# A minibinder interface with a Cupin 2 conserved barrel domain-containing protein

The target was a bacterial Cupin 2 conserved barrel domain-containing protein, with the sequence: MSDLLTAYADLDAEIEIQKDGTISKTLYQDDSLKVVLFGFDAGQELSEHTAAVPAMLQFLDGDATVTLGEKTIDAAANTFVHMTAKLPHSITANKPTKMLLMLLKGAKPNG

The starting minibinder had the sequence: NGLYPFSFTEEKPEETQENAIKAIEENAKSEKERKKWLRLFEKGRKSLPLLKAFVIELIKHFLF

Computed backbone of the complex, before any changes:
């Protein structure tokens, strides 16, 4: 019953950027979905990696360079990204940056 | 602040270490995985650069 509803009126208020820090906060998780809020200080990086499941990135504030396979984009507030499972990606914060990660753990074909 | 398991900040190394242990204990799927990552933690805690690198590997492995 305690997990029937998860809501945040202001995601920006849920995390505070830490000096020279990479902060993450899991906002929700069940068998099908994980939602994580990230706060990166300027210069912080998640170097190239993959997720085993499809993922979405929603940028709330900041300025980041995002690599997505062979593409590179500049991300800012309102930038949205969807990635298929196992797509190599990296995130480098050029300024203090807040980003929402959503992982679709149950989103597999026929299964 | 900084109570989140998958977090690093240069200014709070003791809290970063405690959070890393929590992350491993809450997310490892077997005792073998838990022991592996705790051994890696003992190596990572020896300096701030090593601790930062270790936490980034935790994020990549357990969050993604």
């Amino acid at each position: 019953m305690s997990d029937l509803l998860t809501a945040y009126a202001d995601l920006d208020a849920e995390i505070e950027i830490q000096k020279d820090g990479t902060i993450s906060k899991t906002l929700y998780q069940d068998d099908s979905l994980k939602v994580v809020l990230f706060g990166f200080d300027a210069g912080q990086e998640l170097s190239e990696h993959t997720a085993a499941v499809p993922a979405m990135l929603q940028f709330l504030d900041g300025d980041a360079t995002v690599t997505l396979g062979e593409k590179t984009i500049d991300a800012a507030a309102n930038t949205f990204v969807h990635m298929t499972a196992k797509l190599p990606h990296s995130i480098t914060a050029n300024k203090p940056t807040k980003m929402l990660l959503m992982l679709l753990k149950g989103a597999k074909p026929n299964g | 602040n900084g109570l989140y398991p998958f977090s690093f900040t240069e200014e709070k190394p003791e809290e970063t270490q405690e959070n890393a242990i929590k992350a491993i204990e809450e997310n490892a799927k077997s005792e073998k995985e838990r022991k592996k990552w705790l051994r890696l933690f003992e190596k990572g805690r020896k300096s701030l650069p090593l601790l930062k690198a270790f936490v980034i590997e935790l994020i990549k492995h357990f969050l993604f």

All structures and binding effects described here were computed, and none was measured experimentally.

## The binder's C-terminus and first strand

All told, the F64H mutant was predicted to bind far more weakly than the starting design, which served as the initial reference. The binder's terminal F64 had rested against target F38, L46, H49, A51 and L101, with a main-chain hydrogen bond to A52. With histidine, the binder could not be placed reliably. A smaller, more polar ring probably suited this largely hydrophobic pocket poorly.

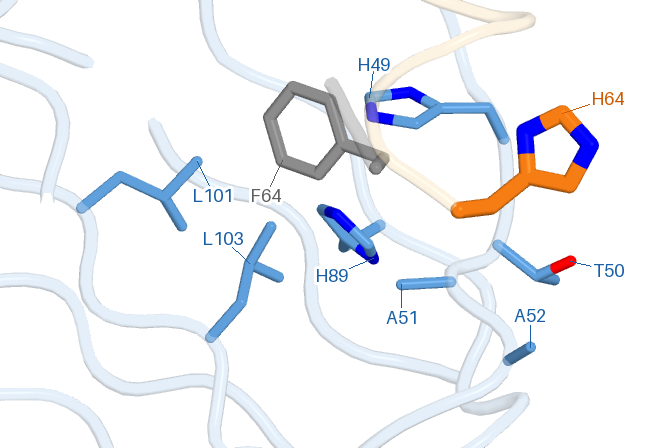
F64H, with the old side chain in gray, the new one in orange and target residues, including H49, A51 and L101, in blue. Each close-up shows one of several predicted models, with close polar atoms joined by dashes; the description keeps to bonds found in a majority of the models.

Of the reference and the S7P mutant, the better predicted binder was the reference, by a wide margin. S7, in the binder's first strand, had touched target I23 and hydrogen-bonded to the backbone of target S24. The mutant yielded no dependable pose. Proline lacks both the hydroxyl and the backbone NH of serine, and may also have distorted the strand.

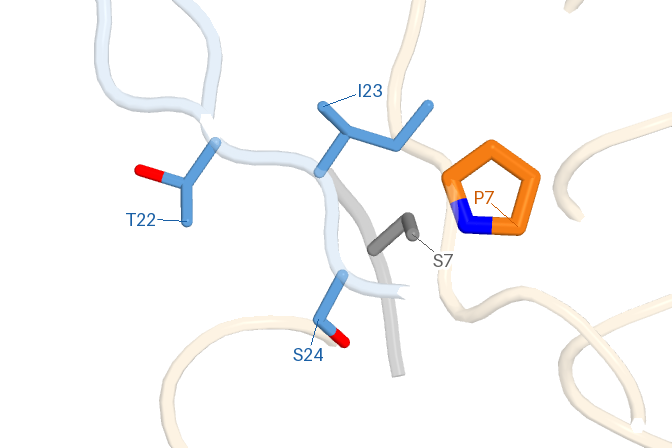
S7P beside target T22, I23 and S24.

It seemed from the prediction that the S7E mutant bound less strongly than the reference. Glutamate retained the contact with target I23 but lost the bond to S24. Both replacements thus suggested that the small hydroxyl side chain was useful here.

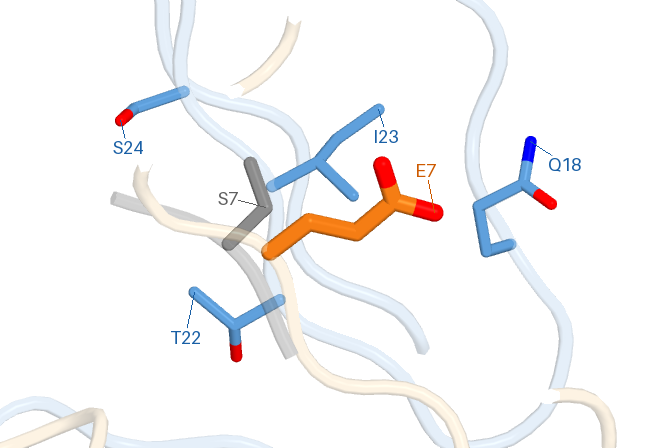
S7E beside target Q18, T22, I23 and S24.

## The helices and the ends of the binder

Introduced into the binder's first helix, I21L was a neutral change for predicted binding. Neither isoleucine nor leucine made lasting contact with the target. Binder Y4 lost its packing against target I23 at no evident cost, and the mutation was not retained.

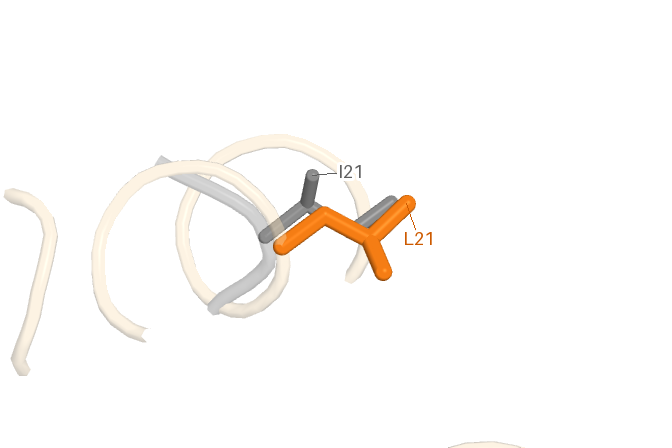
I21L, with no target residue near enough to be drawn.

The F64M mutant showed a loss in computed affinity. The phenylalanine's contacts around target F38, L46 and L101 gave way to an uncertain placement of the binder. Methionine cost less than histidine had, which suggested that hydrophobicity helped but that a flexible chain could not replace the phenyl ring.

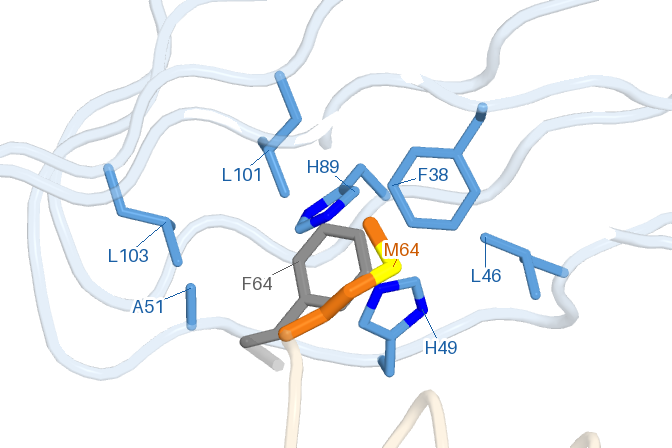
F64M among target residues including F38, L46, H49 and L101.

When Y4F was introduced into the reference, modelled binding declined. In the first strand, tyrosine had lain against target I23 and K25, whereas phenylalanine instead made a hydrogen bond from its backbone to target T26. Binder S7 also lost its bond to target S24, so removing the hydroxyl may have altered how the strand sat.

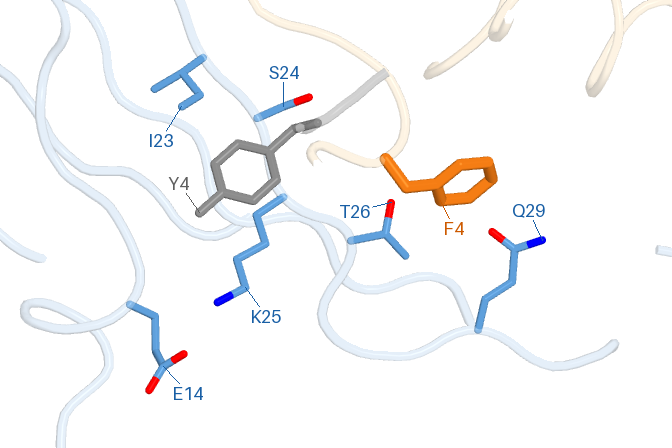
Y4F near target residues including I23, K25 and T26.

Overall, the K60Y mutant was predicted to bind more weakly. K60, in the binder's third helix, had hydrogen-bonded to target S47 and touched S47 and H49. Tyrosine still engaged both and reached target L46 and the S47 backbone, but binder I56 lost contact with L46. The bulky ring may have gained its contacts at its neighbour's expense.

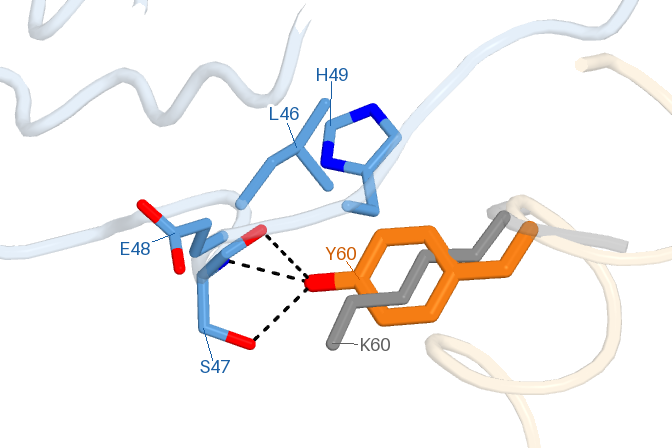
K60Y beside target L46, S47, E48 and H49.

## The loop following the first strand

Between the reference and the E10Y mutant, neither was the better predicted binder. Binder E10 had lain against the like-charged target D20, which tyrosine only grazed. Any relief of repulsion may have been offset by lost packing, and glutamate was kept.

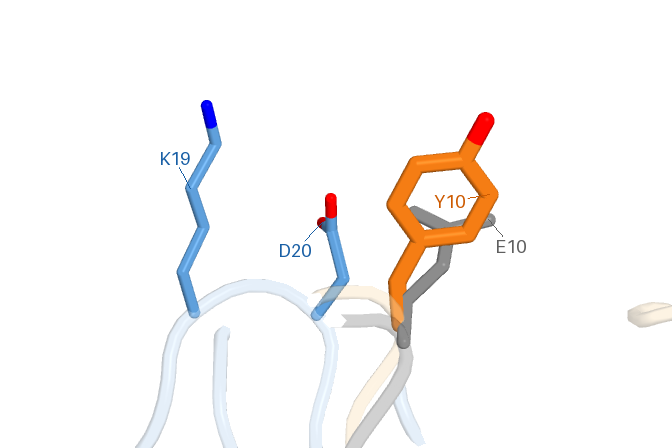
E10Y beside target K19 and D20.

The T9D mutant appeared, in the model, to bind less strongly than the reference. Binder T9 had hydrogen-bonded to the backbone of target K19, whereas the mutant had no well-defined binding position. Aspartate lacks threonine's hydroxyl donor, and its charge may have been unwelcome near target D20.

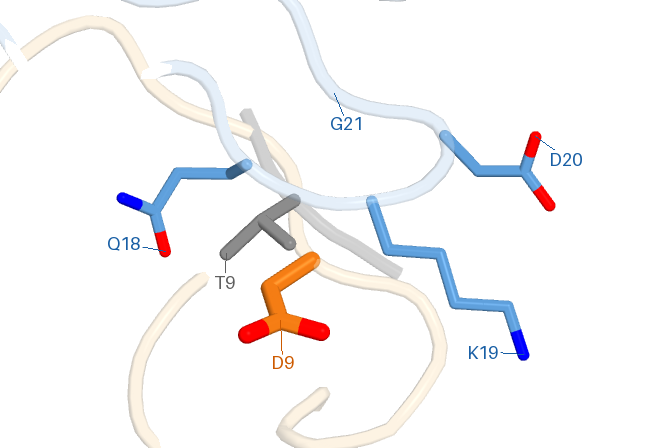
T9D beside target Q18, K19, D20 and G21.

## The face of the third helix

Introduced into this binder, I56K was an improvement for predicted binding, and the mutant became the reference. Isoleucine had touched only target L46. Lysine preserved that contact, added target T22, and hydrogen-bonded to Q44 and the backbone of E45. Its long aliphatic stem and charged tip plausibly suited this border between nonpolar and polar surface. Elsewhere, binder T9 met target Q18, and binder K52 formed a salt bridge with target D20.

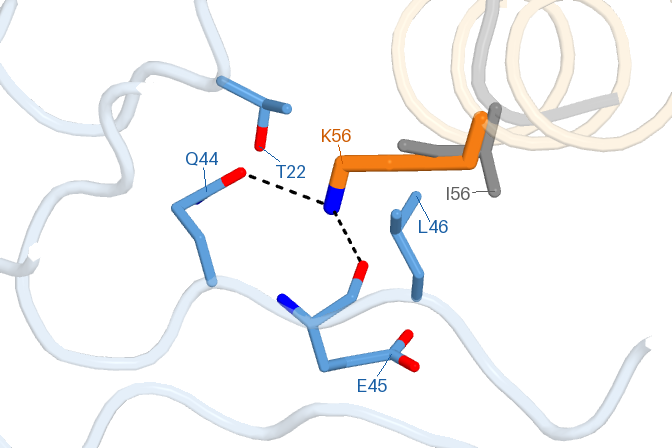
I56K beside target T22, Q44, E45 and L46.

The I59N mutant showed a large loss in computed affinity relative to the new reference. Binder I59 had nestled against target F38 and L46, and no trustworthy arrangement emerged with asparagine. A polar amide was probably a poor partner for these hydrophobic side chains.

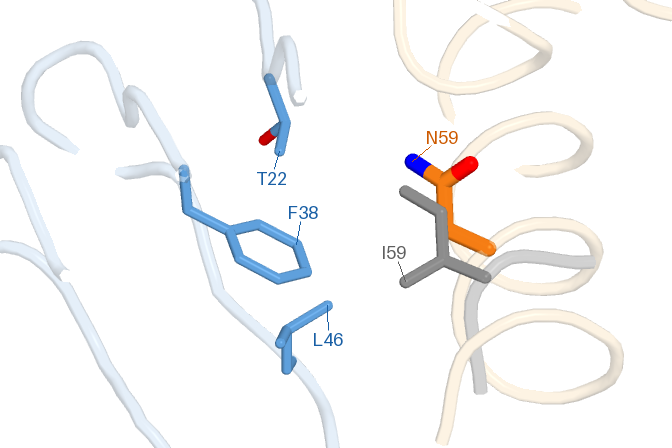
I59N beside target T22, F38 and L46.

## The paired strands and the surrounding helices

When P5A was introduced into the reference, predicted binding improved, and the mutation was carried forward with I56K. Proline had made no persistent target contact, whereas alanine fitted against target Q18 and I23. The binder also shifted: its G2 and Y4 formed main-chain hydrogen bonds with target T26 and S24, respectively, and its L3 reached target I23. Binder Y4 and S7 left I23, and binder F6 lost a bond to S24. Restoring a backbone NH and removing proline's constraint may have let the strand pair in a more favourable register.

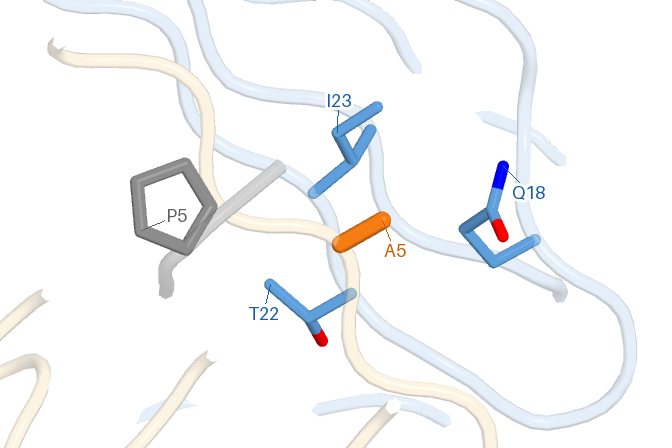
P5A beside target Q18, T22 and I23, with the old binder laid onto the new pose.

All told, the L3F mutant was expected to bind no differently, and it was not adopted. Leucine and phenylalanine both lay against target I23 and K25, so the larger ring apparently added nothing at this strand position.

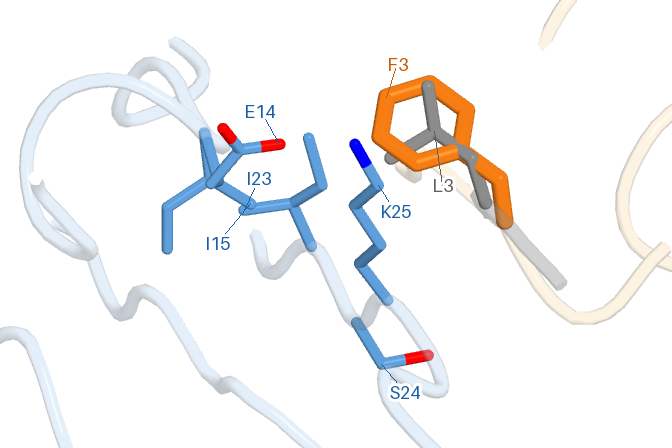
L3F near target residues including I15, I23 and K25.

Of the reference and the F6M mutant, the reference was by far the stronger predicted binder. Binder F6 had packed against target T22 and paired with its backbone, while the methionine backbone bonded to target S24. The pose moved, restoring the earlier bonds from binder S7 to target S24 and from binder F8 to target T22. Binder G2 lost target T26, and binder L3 lost I23 and K25. The aromatic ring may therefore have helped hold the newer register.

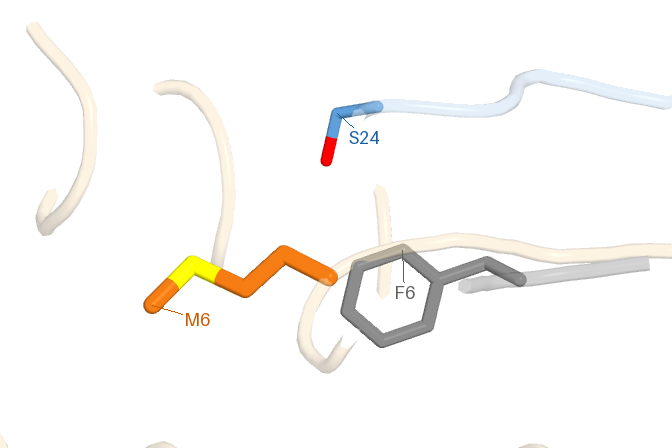
F6M beside target S24, with the old binder laid onto the new pose.

The I59L mutant seemed, by computation, to bind about as strongly as the reference, which stayed unchanged. Isoleucine in the third helix had by now touched target T22, F38 and L46, and leucine kept T22 and L46. Together with I59N, this suggested that hydrophobic character mattered more than exact branching.

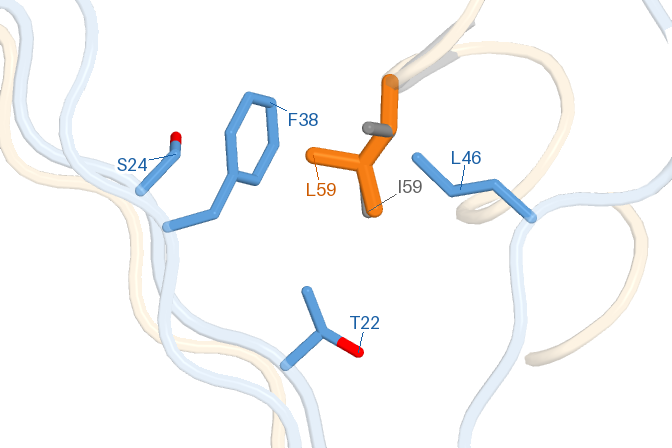
I59L beside target T22, S24, F38 and L46.

Introduced into the binder's first helix, P13F was an improvement for modelled binding and was retained. Neither proline nor phenylalanine touched the target consistently, so the contacts did not explain the gain.

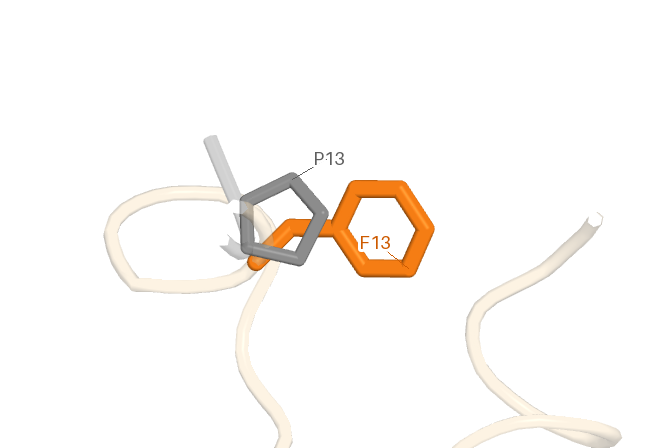
P13F, with no target residue near enough to be drawn.

## The interface as a whole

The best design combined P5A, P13F and I56K, had a confidently modelled interface, and was predicted to bind far better than the starting design. Its sequence was: NGLYAFSFTEEKFEETQENAIKAIEENAKSEKERKKWLRLFEKGRKSLPLLKAFVKELIKHFLF

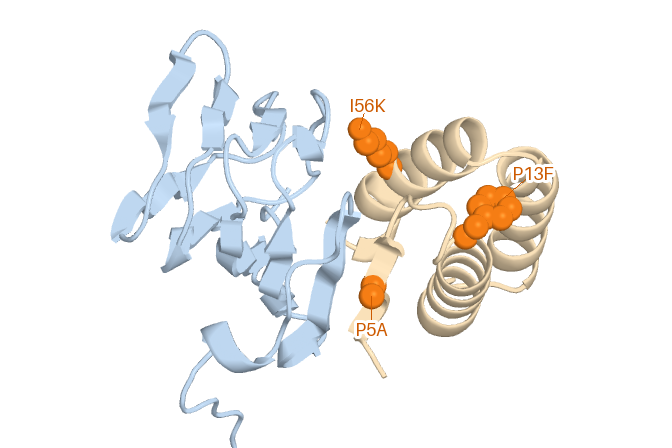
The final complex, with the target in pale blue, the binder in pale orange and side chains differing from the start as orange spheres.

The predictions favoured a binder that paired its backbone with the target's, through binder G2, Y4, F6 and F8 opposite target T26, S24, T22 and D20. Along this segment they preferred alanine to proline at position 5 and phenylalanine to methionine at 6, and accepted leucine or phenylalanine at 3. The hydroxyl-bearing Y4, S7 and T9 outperformed their replacements, although all were tested before the register shifted.

At the binder's other end, the predictions favoured an aliphatic residue at 59 against target T22 and L46, lysine at 60 beside target S47, and phenylalanine at 64, finally enclosed by target F38, L46, H49, H89, I91 and L101. They also favoured lysine at 56 and phenylalanine at 13, although neither was among the final interface contacts. They argued against polar replacements at 59 and 64, methionine at 64, tyrosine at 60, proline within the first strand, and acidic side chains at 7 and 9.